Student: The target is a TIGR02450 family Trp-rich protein from Burkholderiaceae: MPQDQNFVDVKKLHHSKWTAVTPIERQKHFMVVQVIVPEDGSPIRQVVIEAVLTRQQKTIEWRSLKSREHWRSGWS

The starting binder is an antibody Fv, numbered sequentially along each chain: VH: EVQLQQSGAELVRPGALVKLSCKASGFTFSTGFIHWVKQRPEQGLEWIGWILIIDDDAIYDPRFRGKASITADTSSNTAYLQLSSLTSEDAAVYYCATEDIDSSPFNMYWGQGTTLTVSA VL: DIQMTQSPSSLFASLGGKVTITCKASQDIRKNLAWFQHKPGKGPRLLIHYASTLLPGIPSRFSGSGSGRDYSFSISNLEPEDIATYYCLQLKQPFTFGGGTKLEIK

Predicted starting complex, target first:
Amino acid sequence: MPQDQNFVDVKKLHHSKWTAVTPIERQKHFMVVQVIVPEDGSPIRQVVIEAVLTRQQKTIEWRSLKSREHWRSGWS
Amino acid sequence: EVQLQQSGAELVRPGALVKLSCKASGFTFSTGFIHWVKQRPEQGLEWIGWILIIDDDAIYDPRFRGKASITADTSSNTAYLQLSSLTSEDAAVYYCATEDIDSSPFNMYWGQGTTLTVSA
Amino acid sequence: DIQMTQSPSSLFASLGGKVTITCKASQDIRKNLAWFQHKPGKGPRLLIHYASTLLPGIPSRFSGSGSGRDYSFSISNLEPEDIATYYCLQLKQPFTFGGGTKLEIK
């Protein structure tokens, strides 16, 4: 059943907005601030996402944004 | 057009409490930041903190923790800076500024400033 | 806590000349740095965001560069309207202004 995943368009990752379902360390609303393009030409795997309030950044697998257990698409 | 209208000048006594306001228009308040900045001629600009409106949560420079409290009221599109236990060191011009992270191109807009005088 | 060291604290320059101001961060700020102009009686004006991105309406004689911990800001073809105090601001966390550079033109 398809209902447990967010749709993620890899070509629209940059500046996409995300809400953590379970915020930690005051990190609730996020934006993708960088898409990491591999130098060897392999497909995009990772992005840098920023917690908007704290400006804390972390590198994540973009596919992890598909998890509705952890993320909602957009800011809510 | 983004506008930040700050409250008028304040003259207060040492030990008192003051609440400065910053009314915003021309952008989406709920997804914005409101910054507060202190300006004294000899010390330049000092960032006090900011509130992210959608989080209803604020971050402070450690030097202002316990001194400053930043809040917002989305029904009036107004942010507030509360300063407690006032001393002569708090006499300054206070600016609010907004950052609309949805705007393109990126920009940051400033209020006109509020002068706070603390008289002995 | 991220400290910003801005140099110099003051400058004298000639009309038509060029000045360069630097800011050094205590840690890598990944180009999360802005440059502001501040004139008496007015709120600060954002000139450059993300170390090098010039805001719309800002003359091209303003420029910024840098990465990591080391950033610079230049004004070429100086005009009388450029008399101001200039600040860098690191935007990583927590926010910190540089100490400022007061520019005067002889």
């Amino acid at each position: 059943m398809p209902q447990d995943q967010n749709f993620v368009d890899v070509k629209k990752l940059h500046h996409s907005k995300w809400t953590a379902v379970t915020p930690i360390e005051r990190q609730k609303h996020f934006m993708v601030v960088q898409v990491i393009v591999p130098e060897d030409g392999s497909p995009i795997r990772q992005v840098v996402i920023e917690a908007v309030l704290t400006r804390q950044q972390k590198t994540i697998e973009w596919r992890s944004l598909k998890s509705r257990e952890h993320w909602r698409s957009g800011w809510s | 057009e983004v506008q930040l209208q700050q409250s008028g000048a304040e003259l207060v006594r040492p030990g008192a409490l003051v609440k400065l306001s910053c009314k915003a228009s021309g952008f989406t308040f709920s997804t914005g930041f409101i910054h507060w900045v202190k300006q004294r001629p000899e010390q330049g600009l000092e960032w006090i903190g900011w509130i992210l409106i959608i989080d209803d949560d604020a971050i402070y420079d450690p030097r202002f923790r316990g001194k400053a409290s930043i809040t917002a009221d989305t029904s009036s599109n107004t942010a507030y800076l509360q300063l407690s236990s006032l001393t002569s060191e708090d006499a300054a011009v206070y600016y609010c500024a907004t950052e609309d992270i949805d705007s393109s191109p990126f920009n940051m807009y400033w209020g006109q400033g509020t002068t706070l005088t603390v008289s002995a | 806590d991220i400290q910003m060291t801005q140099s110099p604290s003051s400058l004298f320059a000639s009309l038509g000349g060029k000045v360069t101001i630097t800011c050094k961060a205590s840690q890598d700020i990944r180009k999360n740095l802005a440059w502001f102009q501040h004139k008496p009686g007015k709120g600060p004006r954002l000139l450059i965001h993300y170390a090098s991105t010039l805001l719309p309406g800002i003359p091209s004689r303003f420029s910024g560069s840098g990465s990591g911990r080391d950033y610079s800001f230049s004004i070429s073809n100086l005009e009388p309207e450029d008399i101001a105090t200039y600040y860098c601001l690191q935007l990583k966390q927590p926010f910190t202004f540089g100490g400022g550079t007061k520019l005067e033109i002889k």

How does it sit?

Tutor: Every structure and outcome here is computed, not measured. The heavy chain does most of the touching. Its F33, W50, L52, I59 and I101 gather around target V52 and L53, while its T31, I54 and I101 meet target W75. Heavy D57, E99 and D102 form salt bridges with target R26, R55 and K17, respectively.

Student: What does K to R at light position 92 do?

Tutor: Predicted binding is about the same. The lysine only grazes target R55 and the arginine makes no lasting contact, so this starting design remains the parent, our best so far.

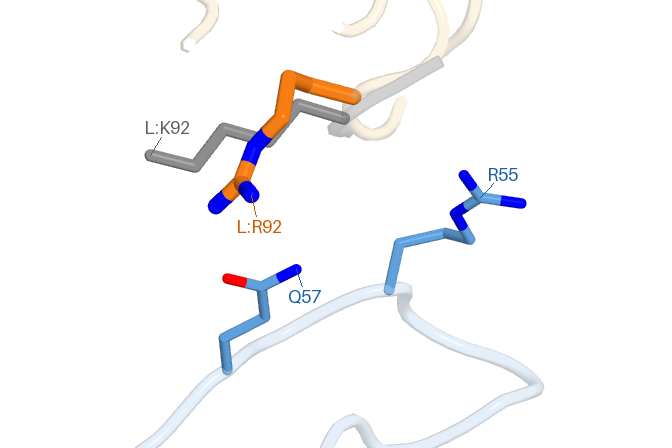
K to R at light 92 near target R55 and Q57, with the old side chain gray, the new one orange and target residues blue. Here and below, any dashes link polar atoms that lie close in one sampled model; the text counts only contacts that most of the models share.

Student: And D to Y at heavy position 55?

Tutor: That is predicted to diminish binding. The aspartate hydrogen-bonds to target H29, whereas the tyrosine lies against target R26, K28, H29 and L53. The wider contact apparently cannot replace the hydrogen bond and a negative charge beside basic residues.

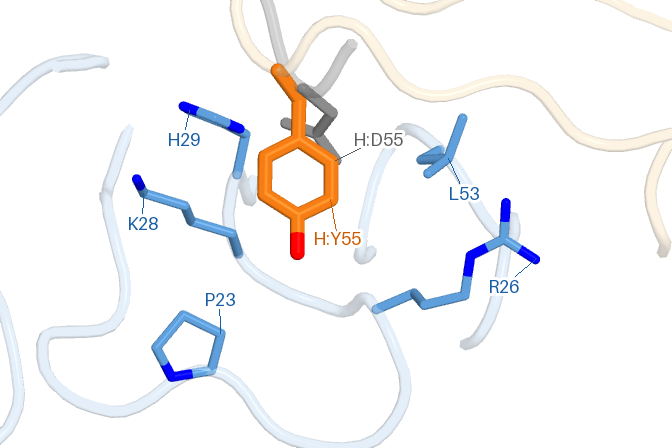
D to Y at heavy 55, with target R26, K28, H29 and L53.

Student: What about A to S at heavy position 58?

Tutor: Predicted binding holds steady. This position hydrogen-bonds to target R26 through its backbone, which serine does just as alanine does.

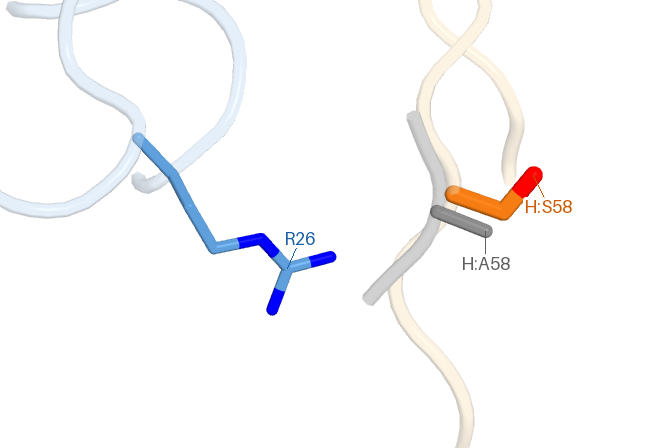
A to S at heavy 58, beside target R26.

Student: I to K at heavy position 54?

Tutor: This substitution is predicted to diminish binding. Both side chains rest against target H29 and W75, so the contacts alone don't explain it. Those rings may prefer a branched hydrocarbon to a flexible, charged neighbor.

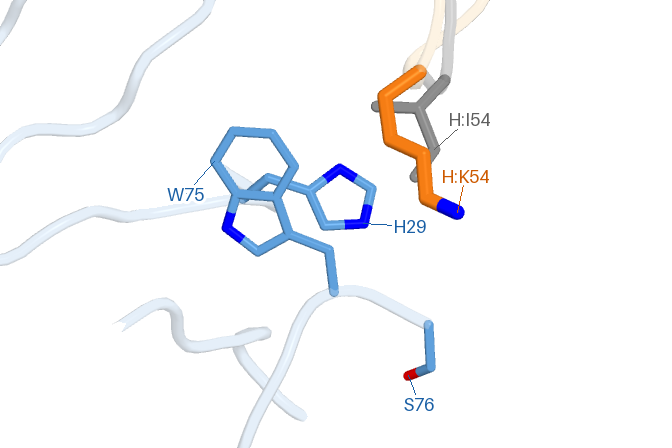
I to K at heavy 54, with target H29, W75 and S76.

Student: Suppose we change E to D at heavy position 99.

Tutor: Little change in binding is predicted. The shorter acid loses the salt bridge to target R55, but the backbone of light L91 gains a hydrogen bond to that arginine, perhaps compensating. The parent keeps E99.

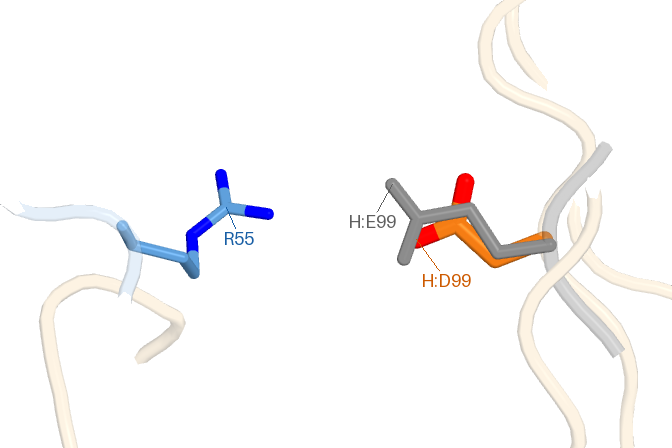
E to D at heavy 99, near target R55.

Student: How does D to Q at heavy position 102 fare?

Tutor: It is predicted to diminish binding. Glutamine still touches and hydrogen-bonds to target K17, but a neutral amide cannot form aspartate's salt bridge. The charge itself seems to matter.

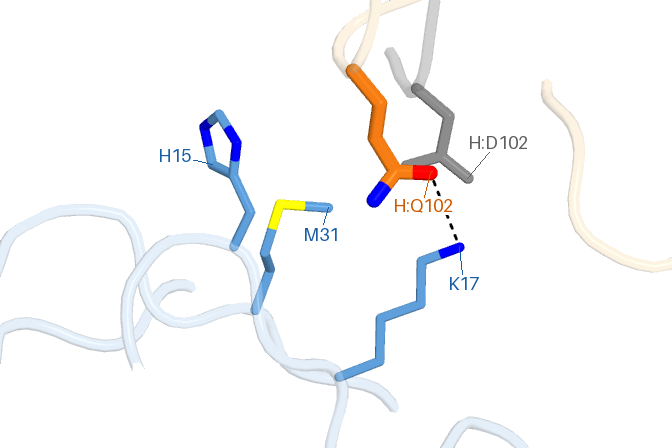
D to Q at heavy 102, with the old binder overlaid on the new pose and target H15, K17 and M31 drawn.

Student: And F to L at light position 95?

Tutor: That is predicted to boost binding, and the variant becomes the parent. Phenylalanine lies against target R55; leucine has no stable target contact, but the light L91 backbone now hydrogen-bonds to R55. Removing the ring may let the arginine settle more comfortably.

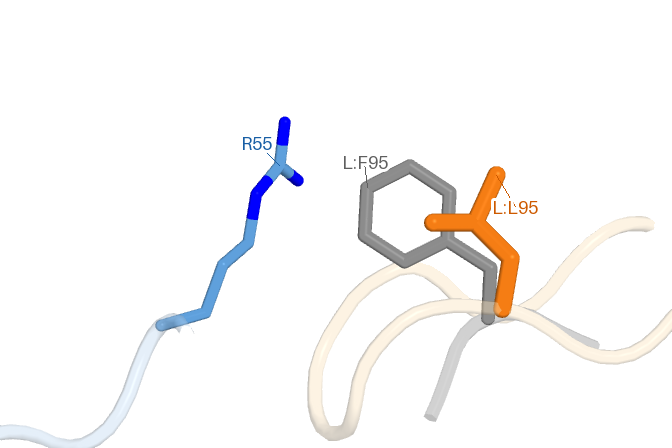
F to L at light 95, near target R55.

Student: What happens with A to M at heavy position 58?

Tutor: Methionine is predicted to diminish binding. The backbone hydrogen bond to target R26 survives, so the contacts offer no explanation. Since serine is tolerated, this spot may suit small side chains.

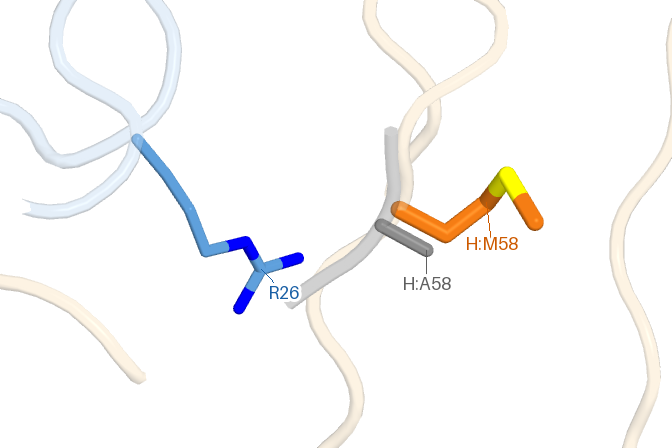
A to M at heavy 58, beside target R26.

Student: L to V at light position 91?

Tutor: Binding is expected to stay about level. The backbone hydrogen bond to target R55 disappears and valine only brushes it, so that bond probably isn't the whole explanation for leucine's benefit at light 95.

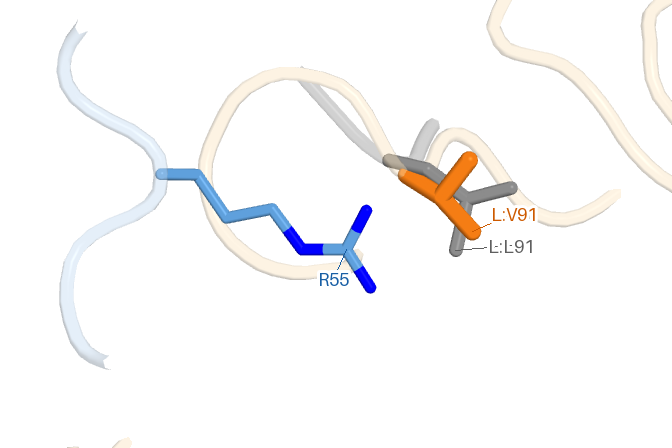
L to V at light 91, near target R55.

Student: What about L to V at heavy position 52?

Tutor: Again the prediction hardly moves. Valine keeps leucine's contacts with target V52 and L53, so a smaller aliphatic group seems sufficient. Heavy I101 also reaches target M31, without evident gain, and the parent retains leucine.

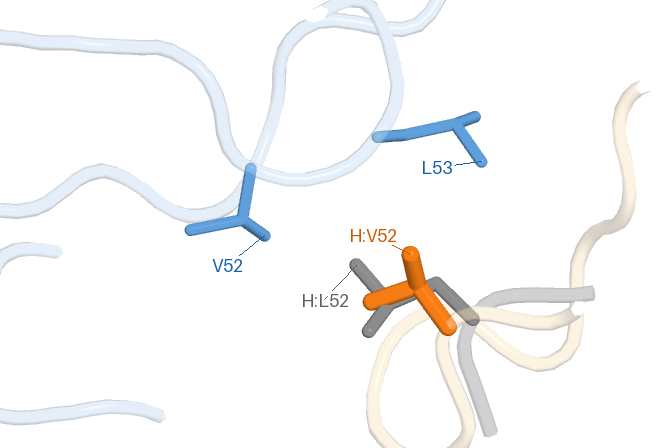
L to V at heavy 52, with target V52 and L53.

Student: And R to Y at light position 30?

Tutor: It leaves predicted binding essentially unchanged. Arginine just skims target Q57 and tyrosine makes no persistent contact, so there is probably little to lose.

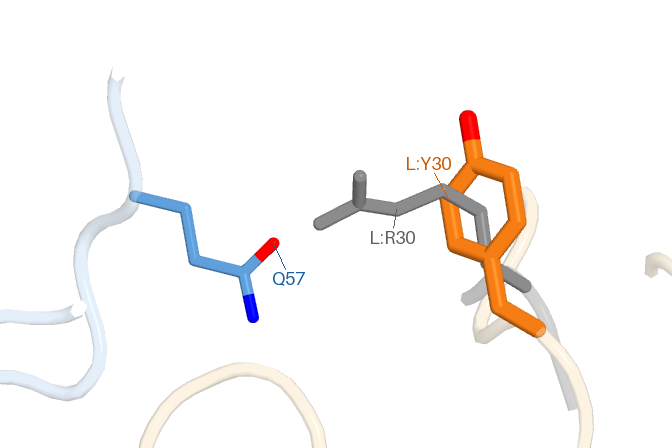
R to Y at light 30, near target Q57.

Student: How about D to H at heavy position 57?

Tutor: The variant is predicted to diminish binding. Histidine touches and hydrogen-bonds to target R26, but the salt bridge goes, along with the contact with target L53 and the backbone bond from heavy A58 to R26. The aspartate probably both pairs with the arginine and holds it in place for its neighbor.

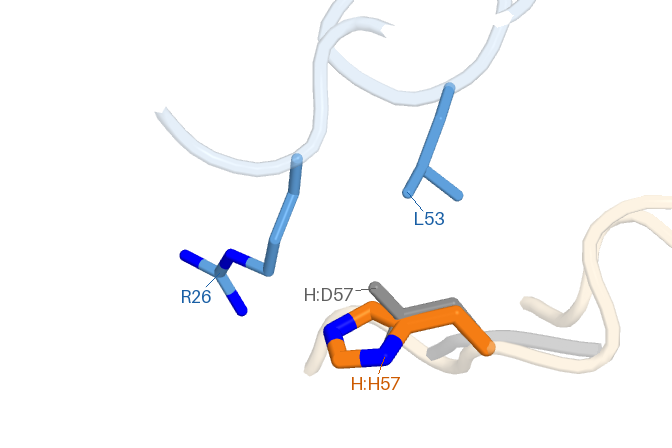
D to H at heavy 57, with target R26 and L53.

Student: Q to V at light position 93?

Tutor: Valine is predicted to boost binding, and it joins light L95 in the new parent. Glutamine has no settled contact, while valine nestles against target T54 and R55. A compact nonpolar group plausibly suits threonine's methyl and arginine's hydrocarbon stem.

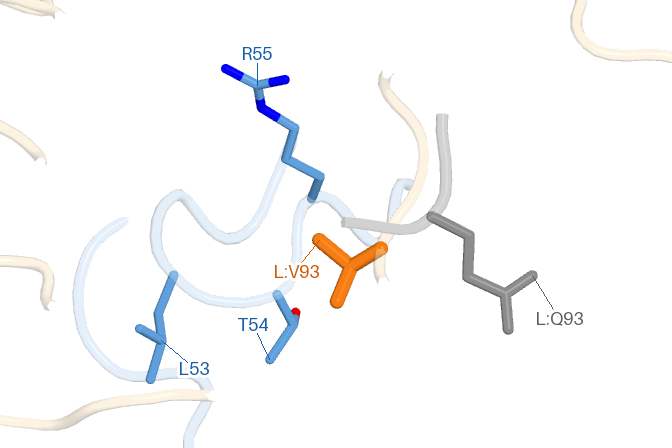
Q to V at light 93, with target L53, T54 and R55.

Student: What does L to F at light position 91 do?

Tutor: It makes no real difference to predicted binding. Like valine there, phenylalanine gives up the backbone hydrogen bond and scarcely meets target R55, which suggests the bond is dispensable.

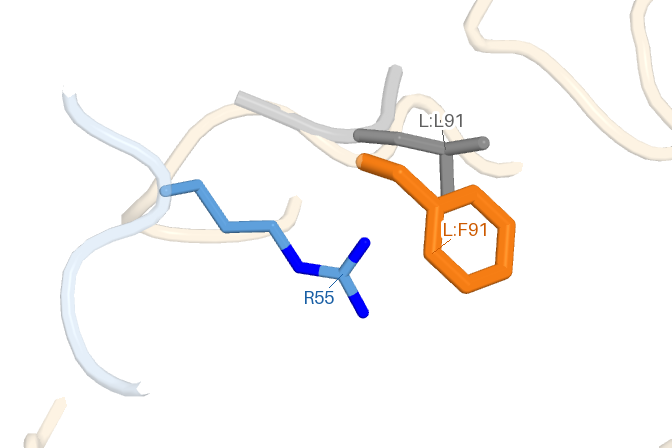
L to F at light 91, near target R55.

Student: And L to Y at heavy position 52?

Tutor: That is predicted to diminish binding sharply. Tyrosine still touches target V52 but leaves L53, instead contacting and hydrogen-bonding to target H29. Heavy W50 stops packing against L53, and heavy D55 loses its bond to H29. A new salt bridge from heavy D55 to target K28 and a hydrogen bond from light R30 to target Q57 don't make up for it. The ring seems too bulky for a site that accepts leucine or valine.

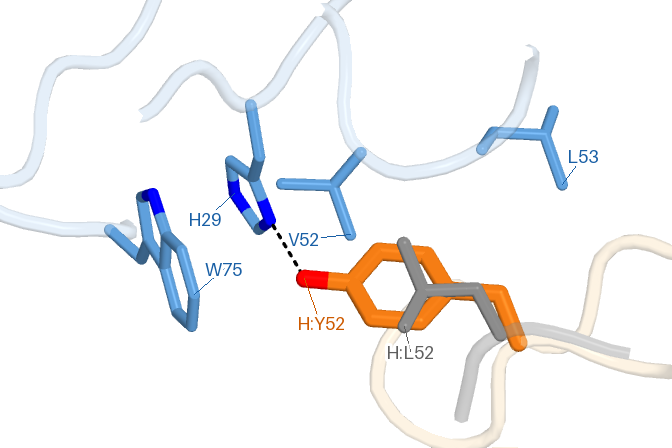
L to Y at heavy 52, with target H29, V52, L53 and W75.

Student: What about N to D at light position 32?

Tutor: Predicted binding stays much as it is. Asparagine has no consistent contact, and aspartate only grazes target R55. An acid merely close to an arginine seems to add little.

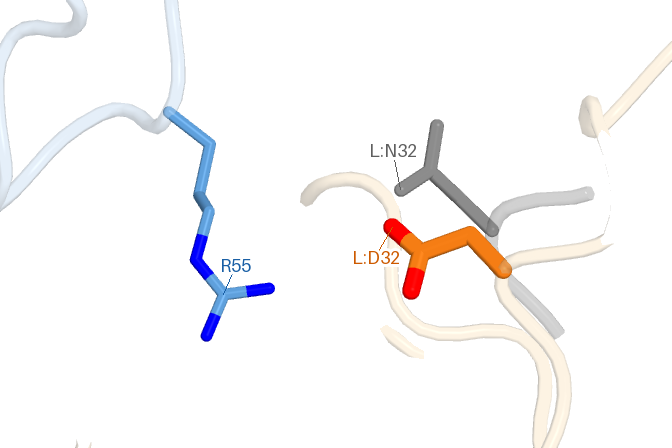
N to D at light 32, near target R55.

Student: And F to L at heavy position 33?

Tutor: This is predicted to boost binding, so it is carried forward. Phenylalanine presses against target V52, whereas leucine only brushes target R55. The contacts don't explain the gain, though relief of crowding is possible.

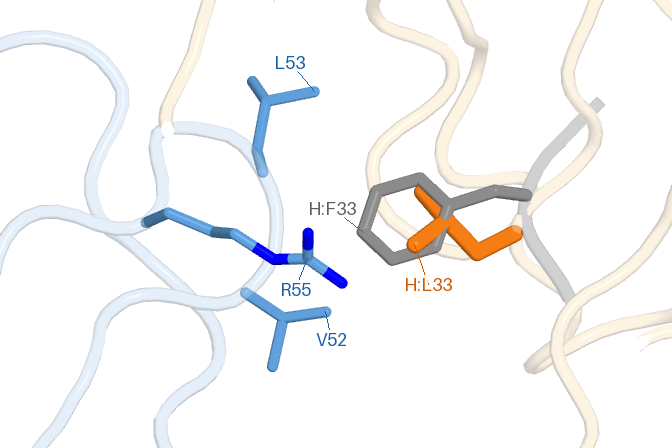
F to L at heavy 33, with target V52, L53 and R55.

Student: Which design is best overall?

Tutor: The one combining F to L at light 95, Q to V at light 93 and F to L at heavy 33. It is predicted to bind far better than the start, with a confidently modelled interface. Its sequence is: VH: EVQLQQSGAELVRPGALVKLSCKASGFTFSTGLIHWVKQRPEQGLEWIGWILIIDDDAIYDPRFRGKASITADTSSNTAYLQLSSLTSEDAAVYYCATEDIDSSPFNMYWGQGTTLTVSA VL: DIQMTQSPSSLFASLGGKVTITCKASQDIRKNLAWFQHKPGKGPRLLIHYASTLLPGIPSRFSGSGSGRDYSFSISNLEPEDIATYYCLQLKVPLTFGGGTKLEIK

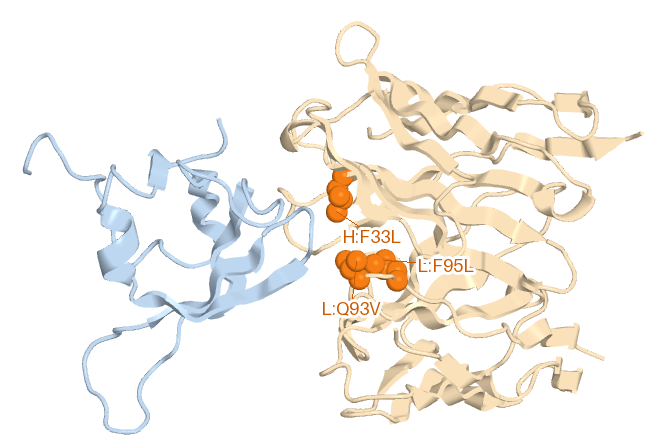
The whole final complex, with the target pale blue, the binder pale orange and side chains that differ from the start as orange spheres.

Student: So what does this target want from a binder?

Tutor: The predictions favor a nonpolar center ringed by acids. Heavy W50, I59 and a modest aliphatic residue at heavy 52 cover target L53, while heavy I54, alongside T31 and I101, meets target W75. Aspartates at heavy 55, 57 and 102 are favored opposite target H29, R26 and K17, and heavy 58 does best kept small.

Around target R55, the predictions favor valine at light 93 and leucine over phenylalanine at light 95 and heavy 33, while heavy 99 and light 91 tolerate the changes tried. They argue against tyrosine at heavy 52, lysine at heavy 54, methionine at heavy 58, and trading those aspartates for uncharged side chains, even ones that touch more of the target.